Engineer: The target is UPF0435 protein SAMN05421781_0225, from Bacillaceae.

Target sequence: MSLEQANRDNLDYMITDLQKKLQIVNVSVMKPEHFDVDQYHEIKEIYDMVDSKNNISVSEMQAIVSELGHLRKG

Starting nanobody, numbered sequentially along the chain: EVQLVESGGGVVQPGGSLRLSCAASGFRIFLRRLYWYRQAAGIERELIATIGNQDNAEYVDSVKGRFTISRDNSENTMYLQMNSLRAEDTGLYYCARRLGESPEDVYWGQGTLVTVSS

Analyst: All structures and shifts in binding here are predictions, not measurements.

Engineer: What does R32Y do in the nanobody's CDR1?

Analyst: It ranks worse than the start and is dropped. Arginine forms salt bridges with target E45 and E67, hydrogen-bonds to the E42 backbone and rests against I46. Tyrosine lies among the same glutamates and hydrogen-bonds to E67, but cannot pair with their charges. Binder L31 also loses target I64, and binder L99 loses its backbone hydrogen bond to target H41, so the cost may extend beyond position 32.

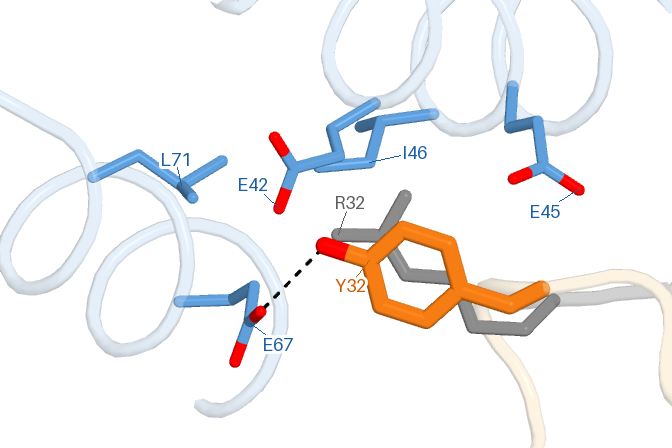
R32Y beside target E42, E45, I46 and E67, with the old side chain gray, the new one orange and target residues blue. The close-ups each come from a single predicted structure, whose polar contacts are dashed; only those that persist from model to model count as bonds in the text.

Engineer: What about F30R in CDR1 with L99D in CDR3?

Analyst: The pair scores below the start and is set aside. Binder F30 normally covers target M49, E60 and A63, while binder L99 sits against target E42. The variant cannot be placed reliably. A charge on a largely nonpolar patch could hurt, as could an acid beside a glutamate, but these effects cannot be separated.

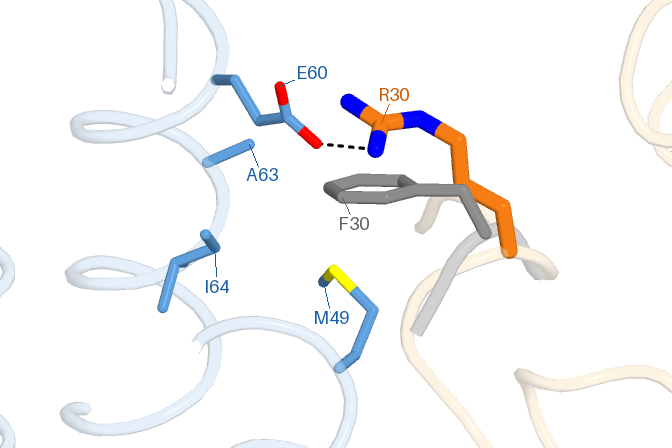
F30R with target M49, E60, A63 and I64.

Engineer: And R32F with L99K?

Analyst: That is predicted to be neutral, so the start stays. Phenylalanine lies against target E42, E45, I46 and E67 without arginine's polar bonds, and lysine only grazes E42. Meanwhile, binder R98 meets target H41, and binder E101 gains contact with target A6 and a backbone hydrogen bond to D38. These additions may offset the lost salt bridges.

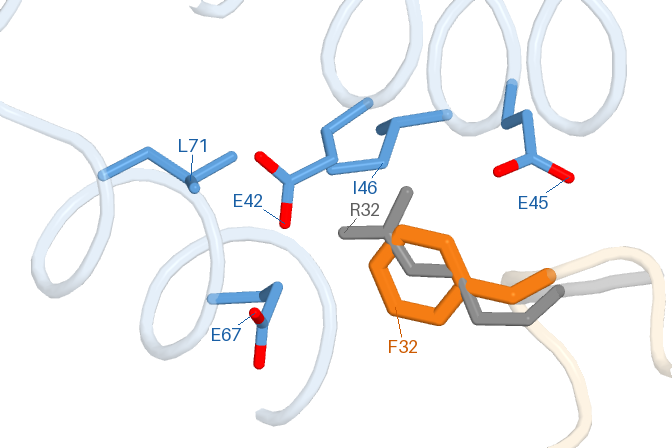
R32F among target E42, E45, I46 and E67.

Engineer: Suppose the CDR1 neighbors trade side chains, as F30L and L31F.

Analyst: That is a large predicted loss, and neither is kept. In the start, F30 meets target M49, E60 and A63, and L31 meets target I64 and E67. After the swap, no dependable binding arrangement emerges. The composition is identical, which suggests that this surface needs the appropriate shape at each position as well as hydrophobicity.

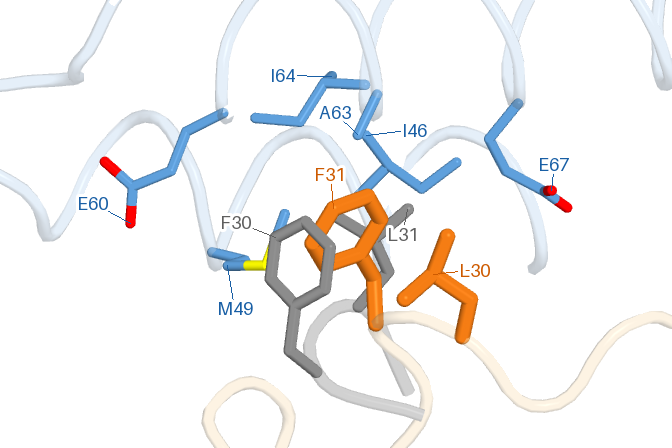
F30L and L31F with target I46, M49, E60, A63, I64 and E67.

Engineer: How does Q54V in CDR2 fare with L99S?

Analyst: It ranks about level with the start, which stays. Glutamine only skims target D48 and S52, and valine skims S52, so there seems little to lose there. Serine gives up leucine's contact with target E42 and the backbone bond to H41, but binder E101 gains a hydrogen bond to that histidine, perhaps compensating.

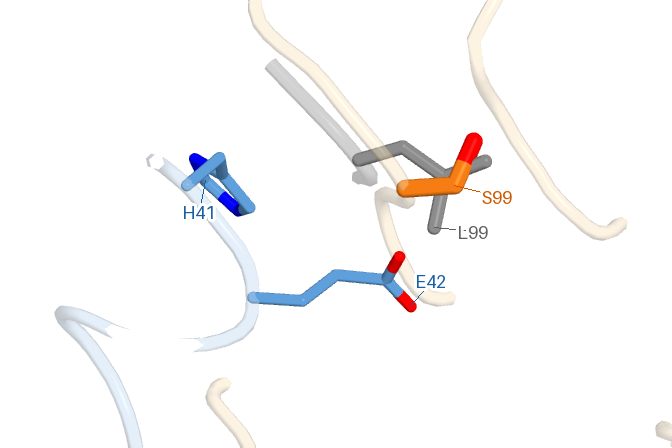
L99S near target H41 and E42.

Engineer: What happens with R28P and R32Y together in CDR1?

Analyst: This design is more likely to bind, by the model, and becomes the best design so far. R28 hardly reaches target A63, whereas proline rests on target E67. Tyrosine hydrogen-bonds to E67 and lies against it, E42, E45 and, this time, I46. Binder F30 also gains target I64. Since R32Y alone ranks worse, proline appears to make the difference, possibly by restricting the loop to a shape that seats its neighbors.

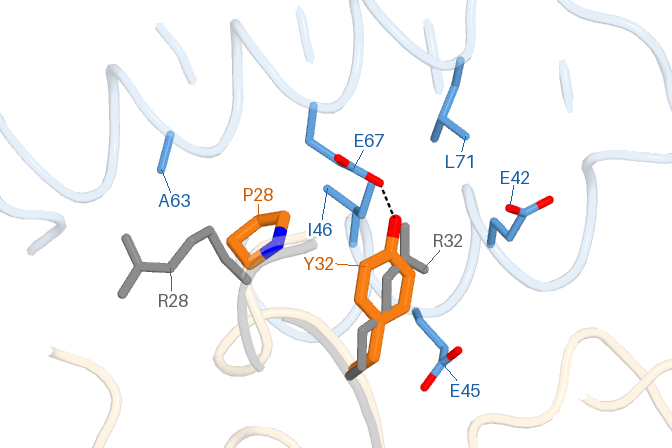
R28P and R32Y with target E42, E45, I46, A63 and E67.

Engineer: From there, what do L31I and Y32F do?

Analyst: They are predicted to be deleterious, so L31 and Y32 remain. Isoleucine keeps leucine's contacts with target I46, I64 and E67 and adds M49. Phenylalanine keeps the ring contacts but lacks the hydroxyl that bonds to E67, and binder P28 shifts from target E67 to A63. The missing bond is a plausible cause, though isoleucine's branching near the backbone could also matter.

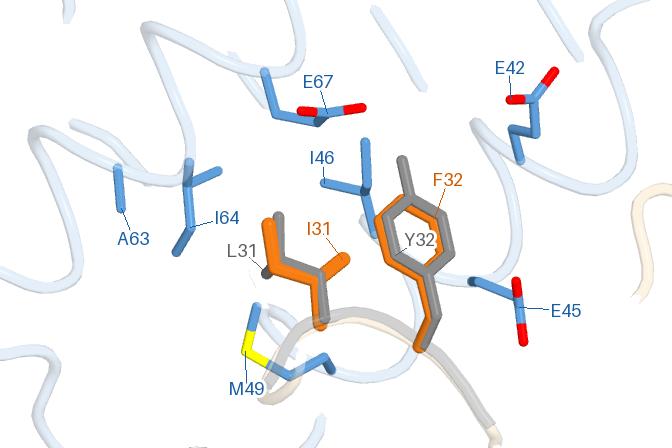
L31I and Y32F with target E42, E45, I46, M49, I64 and E67.

Engineer: What about G100S alone in CDR3?

Analyst: It is a predicted gain and is carried forward. Both residues only brush target H41, and binder L99 loses its close contact with target E42, so the contacts do not explain it. Serine allows fewer backbone shapes than glycine and might steady the loop.

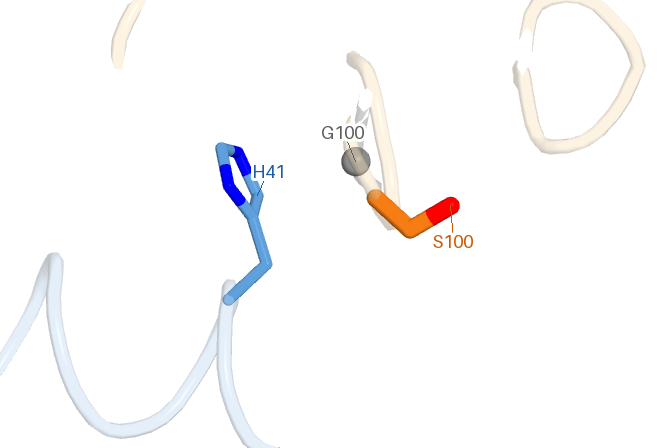
G100S beside target H41.

Engineer: With S100 in place, how do L31I and Y32F fare?

Analyst: They score far below the best design so far and are discarded. Isoleucine again adds target M49, and binder P28 gains target A63. Phenylalanine loses the hydrogen bond to target E67 and now the contact with E42 too, which may contribute to the larger drop.

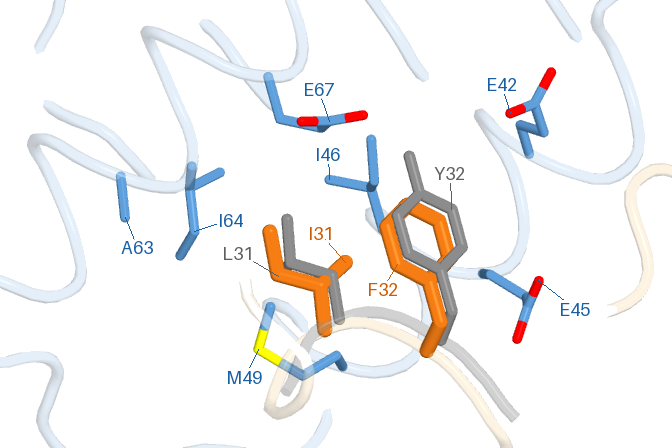
L31I and Y32F amid target E42, E45, I46, M49, A63 and E67.

Engineer: What comes of R98H and L99F in CDR3?

Analyst: The pair ranks better, and both join the best design so far. Histidine, like arginine, makes only glancing contact with target H41 and E45. Phenylalanine settles against target E42, which leucine by now scarcely reaches. Binder L31 gains target M49 and binder E101 hydrogen-bonds to target H41, while binder Q54 loses a hydrogen bond to target S52. The larger ring may fill the space better, but neither change can be credited alone.

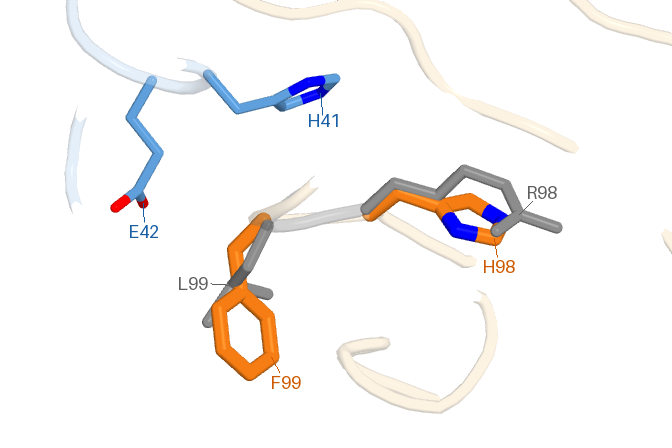
R98H and L99F near target H41 and E42.

Engineer: Then what does F99K do?

Analyst: It scores about the same, and F99 stays. Lysine only skirts target H41 and E42, forming no salt bridge despite its charge. Binder L31 loses target M49, and binder E101 loses its bond to target H41. Apparently neither those contacts nor the ring is essential to the previous round's gain.

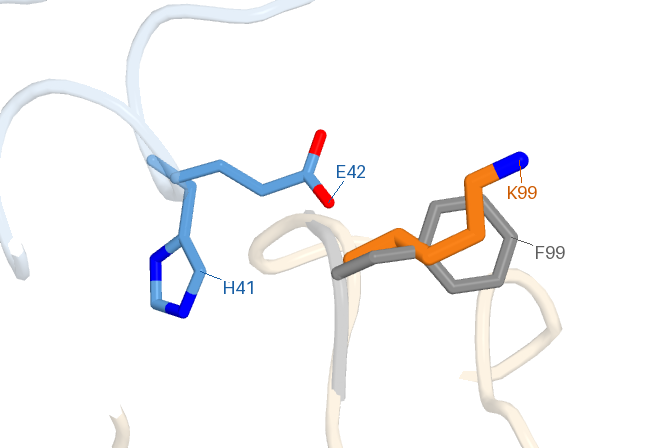
F99K beside target H41 and E42.

Engineer: How about Q54H in CDR2 with R97K in CDR3?

Analyst: That design is less likely to bind, by the model, and is dropped. Histidine rests on target S52 and hydrogen-bonds to it, where glutamine hardly makes contact. Lysine preserves the salt bridge to target E42. The contacts therefore do not account for the loss. Arginine's broad charged group may suit E42 better, or histidine may carry its own cost.

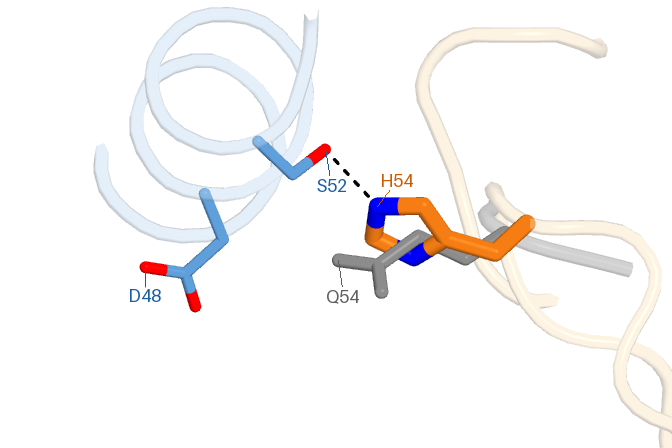
Q54H with target D48 and S52.

Engineer: And N53H, next door in CDR2?

Analyst: The prediction is neutral, so N53 stays. Asparagine hydrogen-bonds to the backbone of target E45 and leans on M49. Histidine loses that bond but keeps M49 and adds D48, while binder Q54 bonds to the backbone of target S52. It looks like an even trade.

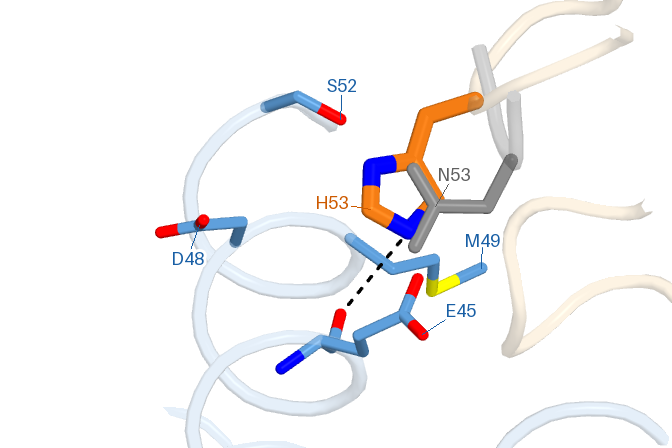
N53H among target E45, D48, M49 and S52.

Engineer: What does A57T do, farther along CDR2?

Analyst: It ranks about the same and is not adopted. Neither residue makes lasting contact with the target, which probably explains why the added bulk and hydroxyl matter little.

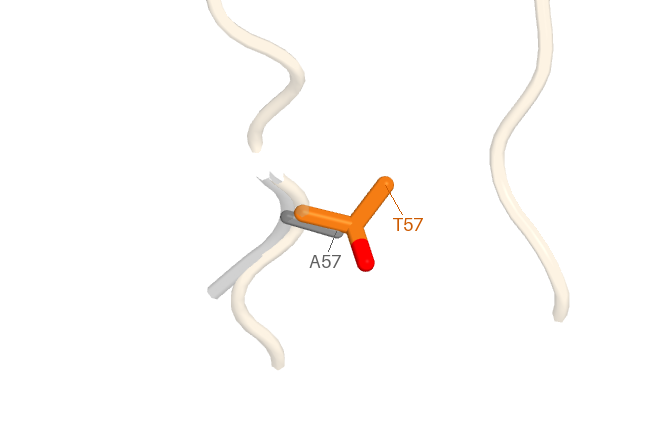
A57T, with no target residue close enough to be drawn.

Engineer: What about N53M?

Analyst: It is predicted to be strongly deleterious, and N53 is retained. Methionine's side chain cannot replace asparagine's hydrogen bond to the target E45 backbone, and the variant's placement is too uncertain to read new contacts. Histidine loses that bond without penalty, however, so the trouble may be a long, flexible, nonpolar chain where polar residues fit.

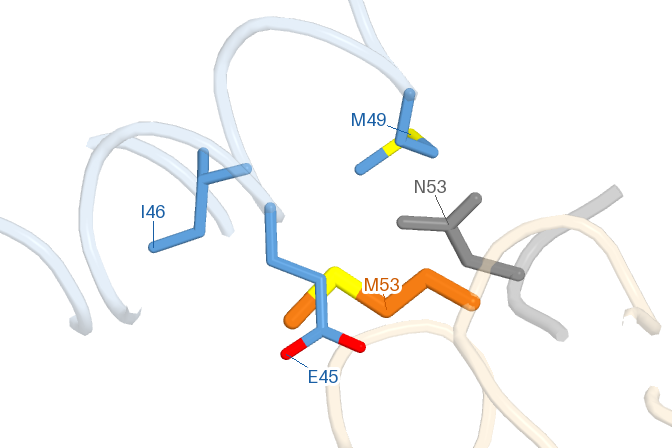
N53M with target E45, I46 and M49.

Engineer: How do F27L in CDR1 and S100R in CDR3 do?

Analyst: They rank far worse, and neither is kept. Leucine loses phenylalanine's faint contact with target E67. Where serine only brushes target H41, arginine reaches D38 and bonds through its backbone to E42. Binder R97 switches its salt bridge from target E42 to E45, binder F99 leaves E42, and binder E101 moves its bond to the target H41 backbone. This rearrangement of CDR3 may be the cost, although F27L could contribute.

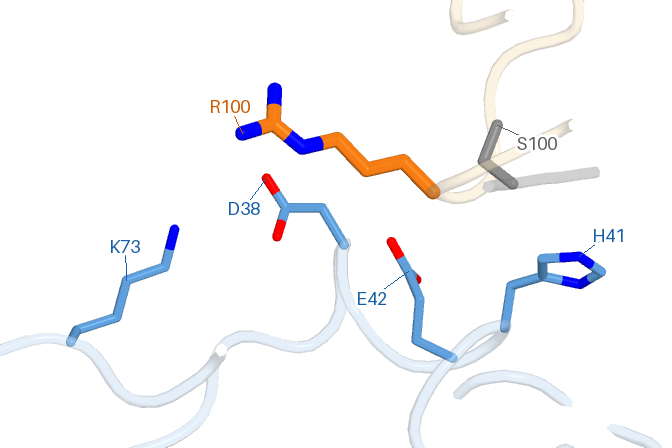
S100R near target D38, H41, E42 and K73.

Engineer: What if P28R restores the original CDR1 residue?

Analyst: That is a predicted loss, so proline stays. Proline sits against target E67, whereas arginine only grazes A63 and E67. Binder L31 also loses target I46 and M49. This isolates proline's contribution and supports the idea that it helps position the loop.

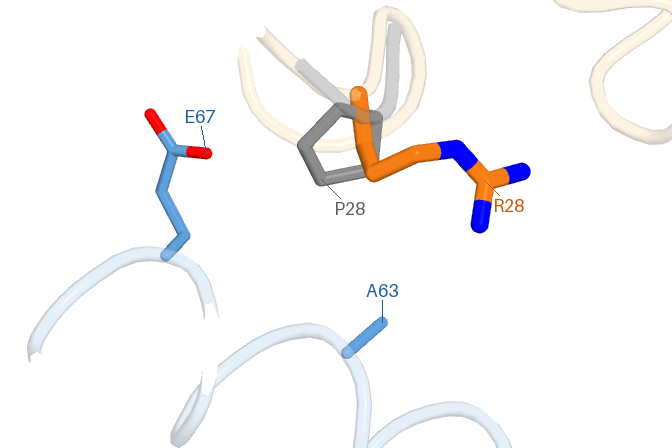
P28R beside target A63 and E67.

Engineer: With H98 and F99 present, what do L31I and Y32F give?

Analyst: They score below the best design so far and are left out. Isoleucine meets the same target residues as leucine: I46, M49, I64 and E67. Phenylalanine matches tyrosine except for the hydrogen bond to target E67. That bond disappears in every round with this pair, making it a likely factor, though L31I is never separated from it.

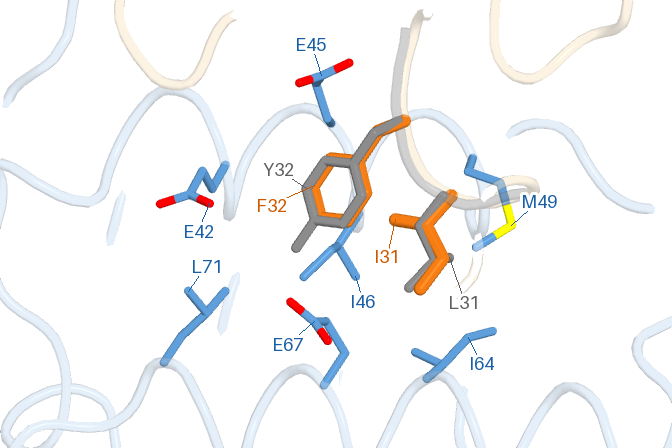
L31I and Y32F against target E42, E45, I46, M49, I64 and E67.

Engineer: And F30Q in CDR1?

Analyst: The nanobody is far less likely to bind, by the model, so F30 stays. Its ring spans target M49, E60, A63 and I64, and with glutamine no trustworthy placement is found. A flexible polar side chain probably cannot replace that broad nonpolar surface.

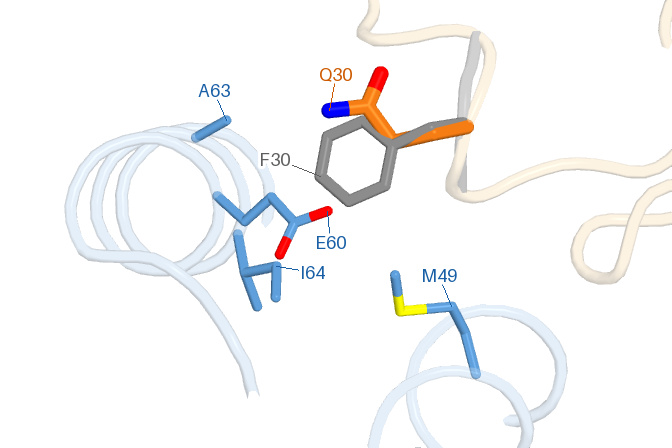
F30Q laid onto the earlier design's pose, with target M49, E60, A63 and I64.

Engineer: Which design is best overall?

Analyst: The one carrying R28P, R32Y, R98H, L99F and G100S. It ranks far better than the start, and its interface with the target's helices is predicted with confidence.

Final sequence: EVQLVESGGGVVQPGGSLRLSCAASGFPIFLYRLYWYRQAAGIERELIATIGNQDNAEYVDSVKGRFTISRDNSENTMYLQMNSLRAEDTGLYYCARHFSESPEDVYWGQGTLVTVSS

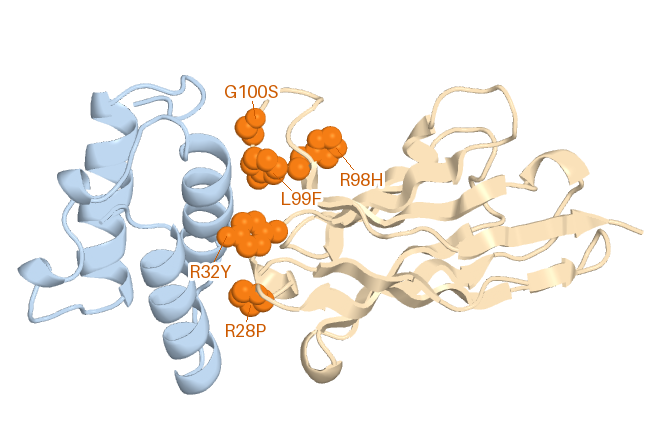
The whole final complex, with the target pale blue, the binder pale orange and side chains that differ from the start as orange spheres.

Engineer: What does this target want from a binder?

Analyst: The predictions favor a closely fitted CDR1 over target I46, M49, A63 and I64 and the surrounding glutamates. That means a rigid proline at binder position 28, an aromatic phenylalanine at 30 and leucine at 31. Alongside the proline, they favor tyrosine at 32, with its hydroxyl bonded to target E67.

Binder R33 holds target E45 through a backbone hydrogen bond, position 53 suits polar asparagine or histidine, and R97 pairs with target E42. Serine is preferred to glycine at binder position 100. H98 and F99 help as a pair, though lysine does about as well at 99.

The predictions argue against glutamine at 30, methionine at 53 and a return to arginine at 28. They also disfavor swapping residues 30 and 31, and the pairs F30R with L99D, L31I with Y32F, Q54H with R97K, and F27L with S100R. Although the site is acidic, no round that introduces arginine or lysine brings a predicted gain, so fit appears to matter more than added positive charge.